Engineer: A methionine on a strand, just past a charged loop, marks this site on a GCN5-related N-acetyltransferase from Nitrosotenuis. The binder is a nanobody, numbered sequentially rather than by an antibody scheme.

The target is: MNAILELLVELGRPAPANKSEKIRFEKMIVAYISNKDKMLLVARENSKIVGLVSIVLMDRLNQVGKEMYIPELIVSSKYRGRGVGRKLVNQCVKIAKSNNCFRIRLESGYARTSSHKFYKKLGFEDYALTFKKILG

The starting nanobody is: QVQLVETGGGLVQPGGSLKLSCAASGSTIRDYNMGWYRQAPGKQRELVATMIGNEIIISEDSVKGRFTISRDNAKNTVYLQMNSLKPEDTAVYYCNARNLRRLSVQYWGQGTQVTVSS

Folding the sequences together gives this model.
Amino acid sequence: MNAILELLVELGRPAPANKSEKIRFEKMIVAYISNKDKMLLVARENSKIVGLVSIVLMDRLNQVGKEMYIPELIVSSKYRGRGVGRKLVNQCVKIAKSNNCFRIRLESGYARTSSHKFYKKLGFEDYALTFKKILG
Amino acid sequence: QVQLVETGGGLVQPGGSLKLSCAASGSTIRDYNMGWYRQAPGKQRELVATMIGNEIIISEDSVKGRFTISRDNAKNTVYLQMNSLKPEDTAVYYCNARNLRRLSVQYWGQGTQVTVSS
Repeated sequence: MNAILELLVELGRPAPANKSEKIRFEKMIVAYISNKDKMLLVARENSKIVGLVSIVLMDRLNQVGKEMYIPELIVSSKYRGRGVGRKLVNQCVKIAKSNNCFRIRLESGYARTSSHKFYKKLGFEDYALTFKKILG
Repeated sequence: QVQLVETGGGLVQPGGSLKLSCAASGSTIRDYNMGWYRQAPGKQRELVATMIGNEIIISEDSVKGRFTISRDNAKNTVYLQMNSLKPEDTAVYYCNARNLRRLSVQYWGQGTQVTVSS
């Protein structure tokens, strides 16, 4: 559990401010892995968790099959360049095919240029703009 | 089609130990994320411990360090070793198998009662 929380912080998710918030974040992860339309995959090197990918399967109106959305993909900075990210994405492709997904979709911020090159090398395309509105 | 049968529940005094077993048939447990859930009367089913790939995840602080999930692929069986049992651990314990590739494919056992009482 702690290794998963640390990777999420490295990705840019909030760190828990206290024990109560840590328990809340752990329960969010438990709810995620218990959801029938969601999955969390981990990658290991020498018994350490060094990467993770989260998966959501969604319906789209009038589309045959599901869309796989990847909200989080992170490889520990200490273990980058070893093919860990490729292995995680290849597993996502296998899962997507096994669940009759018509595509895989994700977002990568404008500043993440190495990630953009990584995804393009794996057959993804930058096909649309993403918009957000912060609700305060 | 996977069938899961839990055994090893029973009545135990506080501080005691039990080892639950979940025997699987119809497929190899290697193709599944195996886990243990529990449900106390009047409460929702909650995750106790699960394996994601070969990783052990324990969801509740109250069982951390006391409960250990393990597997024996040769016997197609997953275990929950429960030590230092408390009255709060009283529940029906369920085995769960969730397919590693097909997210909608999962199976539940019938459950085994664990009662911790003086």

Analyst: Every structure and change in binding here comes from a computer model's assessment of the interface, not from measurement.

Engineer: Is binding up, down or flat after I57V?

Analyst: Flat, as predicted. The binder's Ile57, in CDR2, only grazes target Met1 and Ile4, and the shorter valine still brushes Met1, so little seems to be at stake. The starting design remains the current lead.

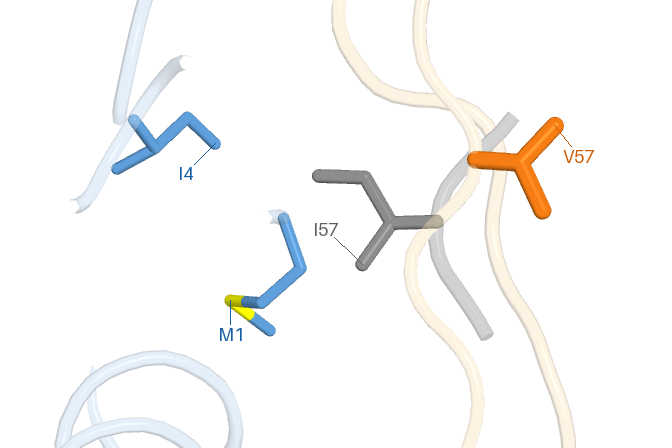
I57V is shown near target Met1 and Ile4, with the old side chain gray, the new one orange and target residues blue. Dashes in these pictures mark polar contacts in a single prediction; the text goes by what most predictions agree on, which may be fewer bonds.

Engineer: Would L103H tighten or loosen the grip?

Analyst: Loosen it, in the model. Leu103 in CDR3 rests against target Asp37, Lys38, Met39 and Leu57, while its backbone hydrogen-bonds to target Asn99. Histidine yields no reliable pose and is dropped. Its polar ring may suit the greasy methionine and leucine poorly.

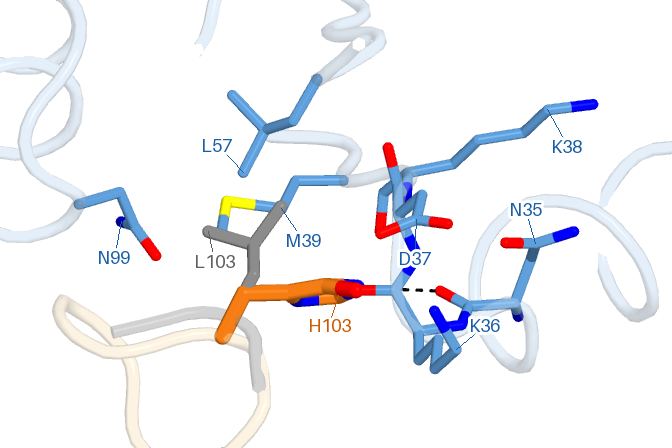
L103H is shown with target Asp37, Lys38, Met39, Leu57 and Asn99.

Engineer: Does binding go down after E55D, S59T, R98D and L100Y together?

Analyst: Yes, predicted binding falls. In CDR2, Glu55 forms a salt bridge with target Arg44, and Ser59 meets target Val30. In CDR3, Arg98 hydrogen-bonds to the target backbone, and Leu100 skims target Met39 and Ile95. The variant cannot be placed with confidence, and this result alone singles out no substitution. None is kept.

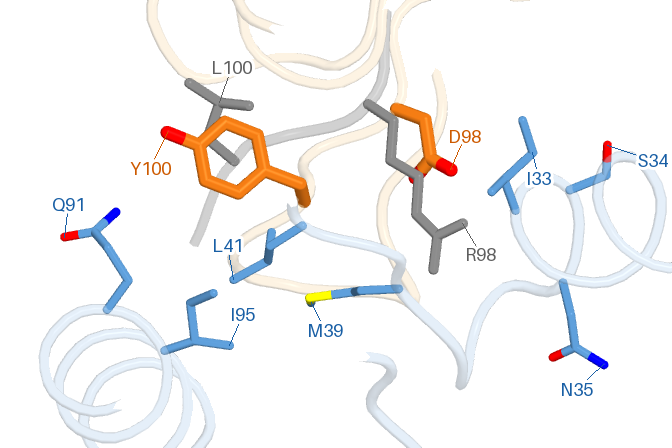
R98D and L100Y are shown with target Ile33, Asn35, Met39 and Ile95.

Engineer: Is R98D alone likely to gain or lose affinity?

Analyst: It is predicted to lose affinity. The binder's Arg98 hydrogen-bonds to the backbone of target Ile33, Asn35, Lys36 and Lys38, where a helix runs through a loop into a strand. Aspartate is shorter and cannot donate hydrogen bonds to carbonyl oxygens, which probably explains why no dependable pose emerges. Arginine stays.

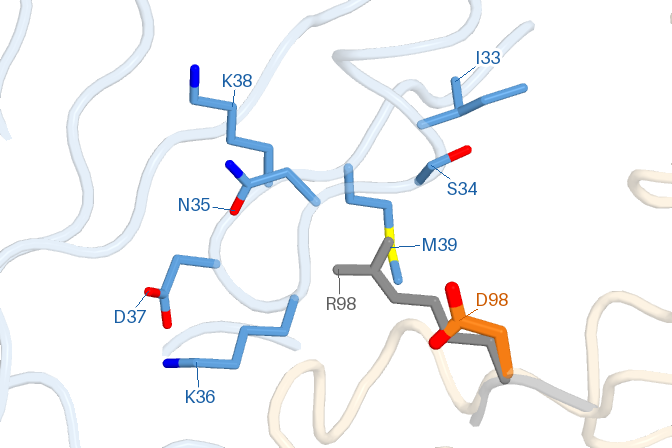
R98D is laid onto the earlier pose beside target Ile33, Asn35, Lys36 and Lys38.

Engineer: What is the expected outcome of S59T, L100P, R102G and S104G?

Analyst: Diminished binding is expected. The binder's Ser59 and Arg102 lie against target Val30 and Ser98 respectively, while its Leu100 and Ser104 make only glancing contact. A proline and two glycines could change the shape and flexibility of CDR3, but the variant's placement is too uncertain to tell. The current lead stands.

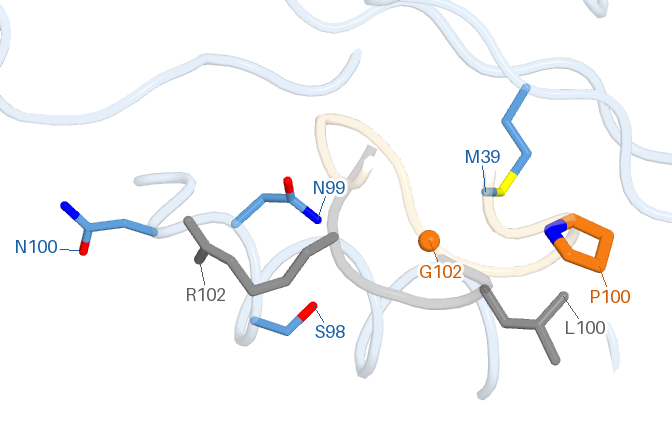
R102G and L100P are shown with target Met39, Ser98 and Asn99.

Engineer: Do I52V, I57M, N99R and L103T make the binder less effective?

Analyst: Yes, less effective by prediction. The binder's Ile52 sits against target Ile33, and its Leu103 against target Met39 and Leu57, whereas its Ile57 and Asn99 hardly reach the target. Shrinking the two packed side chains may cost hydrophobic contact, though without a trustworthy pose the cause stays open. The set is discarded.

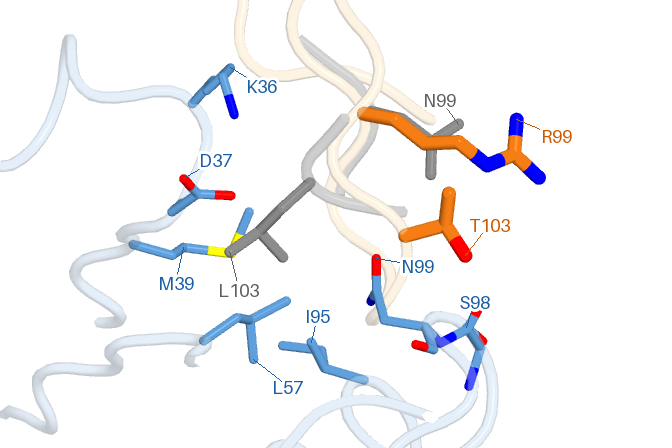
L103T and N99R are laid onto the earlier pose near target Asp37, Met39, Leu57 and Ile95.

Engineer: Up, down or flat after E55H, I57T, R98E and R102F?

Analyst: Down, the model says. The variant removes the acid paired with target Arg44 and the arginine holding the target backbone, and alters side chains near target Met1 and Ser98. No clear binding mode remains. An acid at binder position 98 echoes R98D, but the other substitutions may contribute. None carries forward.

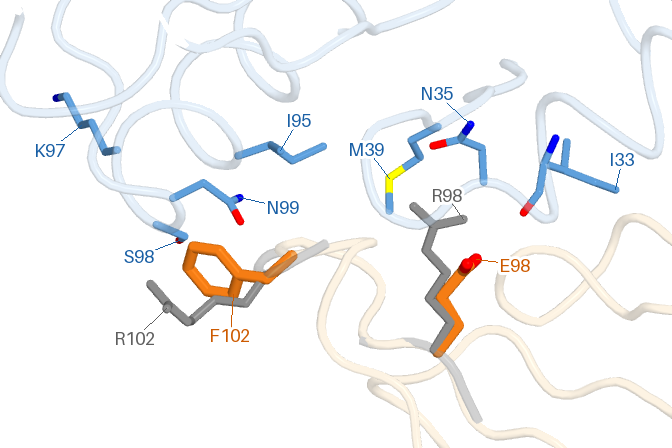
R98E and R102F are laid onto the earlier pose near target Ile33, Asn35, Met39 and Ser98.

Engineer: Would I52G, E55R, N99L and L100W tighten or loosen the grip?

Analyst: The computed grip loosens. Glycine removes the side chain touching target Ile33, and arginine puts a positive charge where glutamate pairs with target Arg44. Leucine and bulky tryptophan replace residues that just brush target Met39. Lost packing, repulsion and crowding are all plausible, but the pose is unresolved. The starting design still leads.

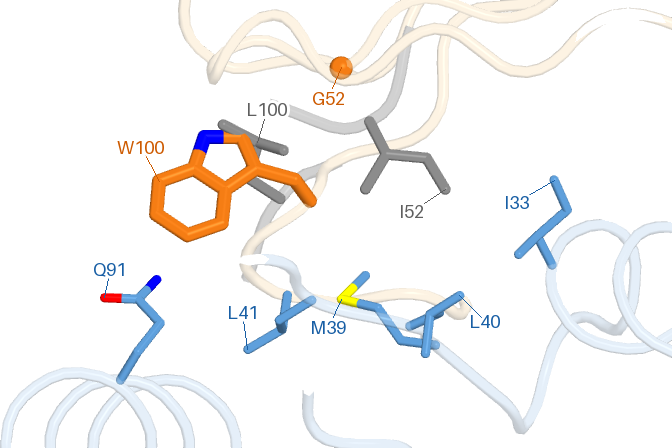
L100W and I52G are laid onto the earlier pose near target Ile33, Met39, Leu40 and Leu41.

Engineer: Is L103I likely to gain or lose affinity?

Analyst: It is predicted to gain, and becomes the current lead. Like leucine, isoleucine nestles against target Asp37, Lys38, Met39 and Leu57 and bonds through its backbone to target Asn99. These unchanged contacts do not explain the gain, though the differently branched side chain may fit more snugly.

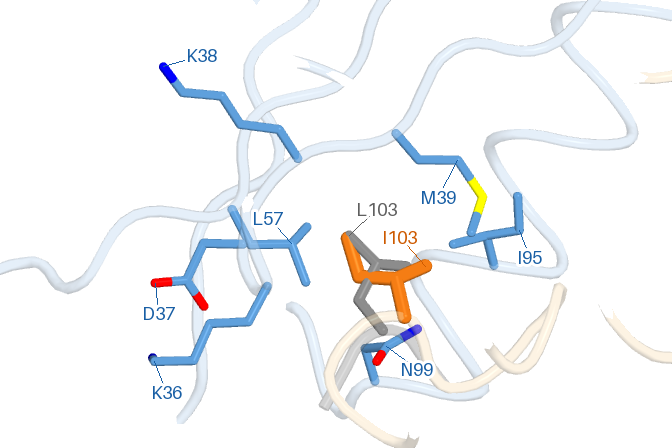
L103I is shown with target Asp37, Lys38, Met39, Leu57 and Asn99.

Engineer: What is the expected outcome of adding S104R?

Analyst: Improved binding is expected. Ser104 in CDR3 scarcely reaches target Lys36, whereas arginine forms a salt bridge with target Asp37 and lies along target Lys66. That apparently outweighs the nearby positive charges of both lysines. Elsewhere, binder Ile52 gains contact with target Leu40, and binder Glu55 loses contact with target Met1. The current lead now carries L103I and S104R.

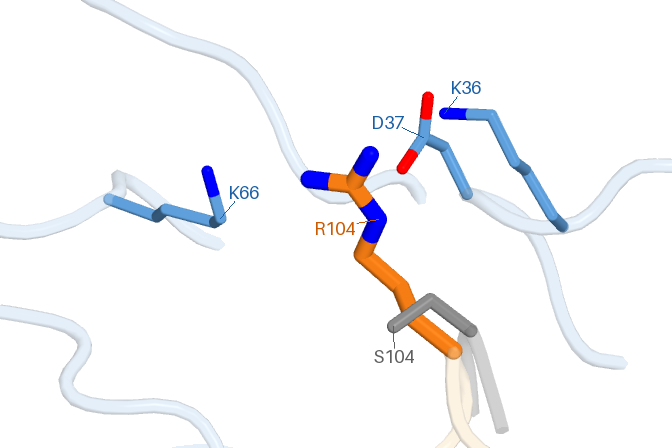
S104R is shown with target Lys36, Asp37 and Lys66.

Engineer: Does I103T make the binder less effective?

Analyst: Yes, far less effective in the prediction. The current lead's Ile103 presses against target Met39 and Leu57, and threonine leaves no credible pose. Threonine branches as isoleucine does but is smaller and polar, so nonpolar bulk seems to be what this patch needs. Isoleucine stays.

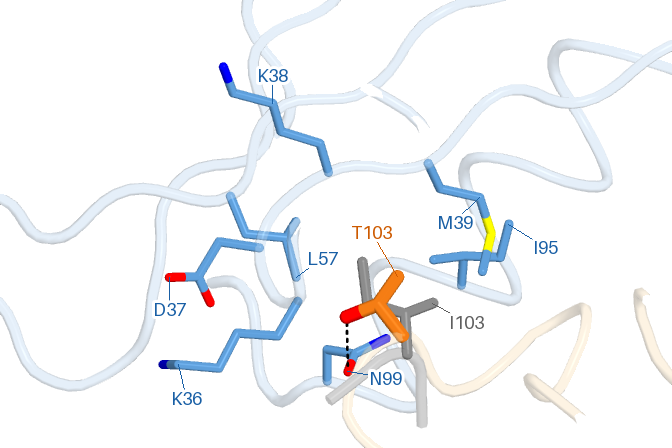
I103T is shown with target Met39, Leu57 and Asn99.

Engineer: Up, down or flat after R104D?

Analyst: Sharply down, as modelled. The binder's Arg104 pairs with target Asp37, and with aspartate the complex becomes uncertain. Target Lys36 and Lys66 might seem to invite an acid, but a short one probably faces repulsion from Asp37 and loses the packing along Lys66. Arginine is retained.

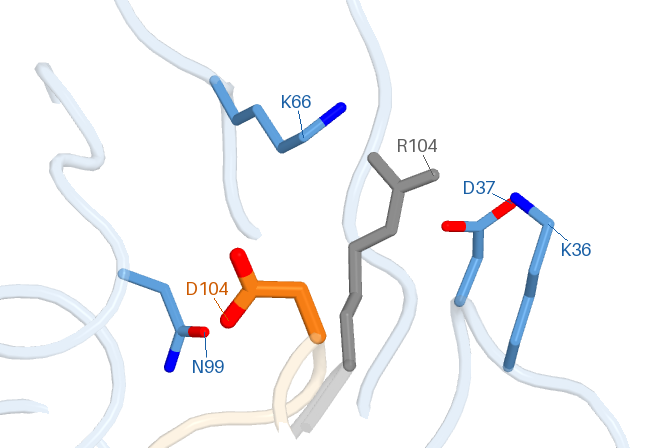
R104D is shown with target Lys36, Asp37 and Lys66.

Engineer: Would G53Q, E55D, R101L and R102Q tighten or loosen the grip?

Analyst: Tighten it greatly, by prediction, and all four join the current lead. In CDR2, Gly53 has no steady contact, while glutamine lies against target Leu41 and Val42 and hydrogen-bonds to the latter's backbone. Binder Glu55 by now only packs against target Ile49, whereas aspartate makes a salt bridge with target Arg44.

In CDR3, Leu101 gives up arginine's hydrogen bond to target Gln91 but sheds a like charge beside target Lys94. It still packs there and keeps the backbone bond to target Asn99. Binder Gln102 meets target Ser98 as arginine does.

Neighbours shift too. Binder Ile56 picks up target Val42 and Ile49, and binder Ile58 picks up target Met1. Binder Ile52 and Ile57 leave target Ile33, the former also leaving target Leu40. Better strand contact and less repulsion may both help, but no substitution can take the credit alone.

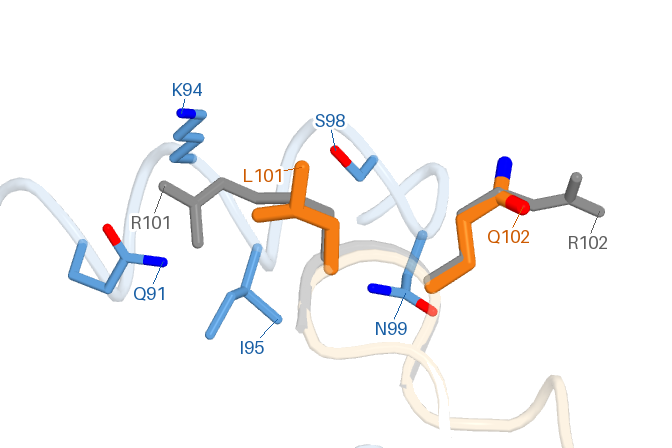
R101L and R102Q are shown with target Gln91, Lys94, Ser98 and Asn99.

Engineer: Is R98W likely to gain or lose affinity?

Analyst: A large loss is predicted. Binder Arg98 still holds the target backbone around the loop and leans on target Lys36 and Met39. Tryptophan gives no convincing pose and is rejected. It offers bulk but, like the acids, lacks arginine's fan of hydrogen-bond donors, which is probably what matters.

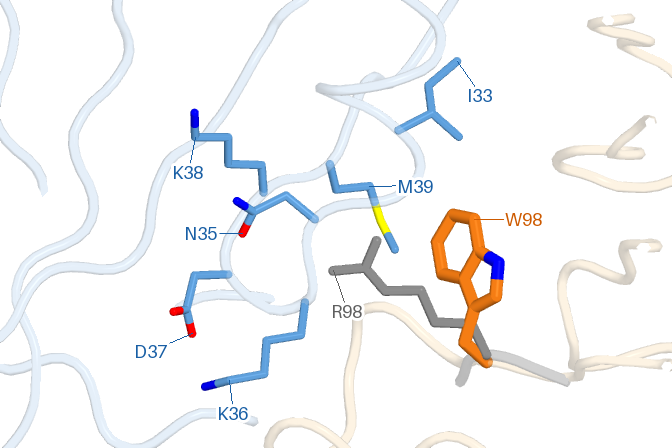
R98W is laid onto the earlier pose beside target Ile33, Asn35, Lys36, Lys38 and Met39.

Engineer: What is the expected outcome of D55T?

Analyst: Predicted binding is about unchanged. Binder Asp55 packs against target Arg44 and forms a salt bridge with it, while threonine hydrogen-bonds to the same arginine. A neutral polar partner seems to suffice. The current lead keeps aspartate.

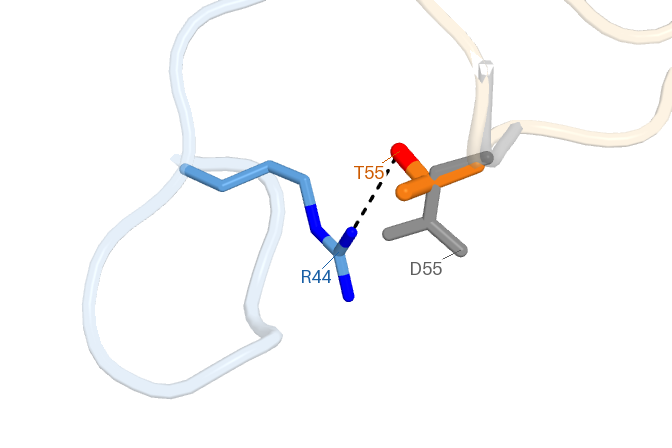
D55T is shown with target Arg44.

Engineer: Which design is best overall?

Analyst: The one carrying G53Q, E55D, R101L, R102Q, L103I and S104R. Its predicted binding is far better than the starting design's, and its interface is modelled with confidence.

Its sequence is: QVQLVETGGGLVQPGGSLKLSCAASGSTIRDYNMGWYRQAPGKQRELVATMIQNDIIISEDSVKGRFTISRDNAKNTVYLQMNSLKPEDTAVYYCNARNLLQIRVQYWGQGTQVTVSS

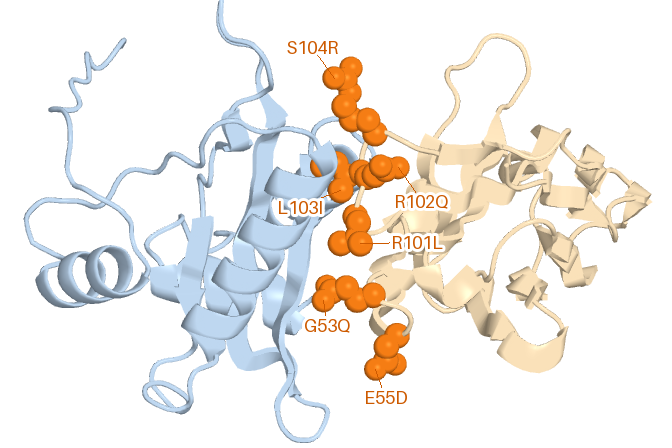
The final complex is shown with the target pale blue, the binder pale orange and the side chains that differ from the start as orange spheres.

Engineer: What does this target want from a binder?

Analyst: The predictions favor three CDR3 side chains, each supported by single substitutions. Arg98 donates hydrogen bonds to the backbone around the target's loop, Ile103 sets nonpolar bulk against target Met39 and Leu57, and Arg104 reaches target Asp37.

They also favor, as a group, binder Gln53 against the strand at target Val42, binder Asp55 at target Arg44, and uncharged binder Leu101 and Gln102 along the helix bearing target Lys94 and Ser98. Threonine serves about as well at binder position 55, and valine is tolerated at 57 in the starting design.

In the binder, they argue against an acid or tryptophan at 98, histidine or threonine at 103, and aspartate at 104. Proline and glycines in CDR3 also warrant caution, though that rests only on a combined variant.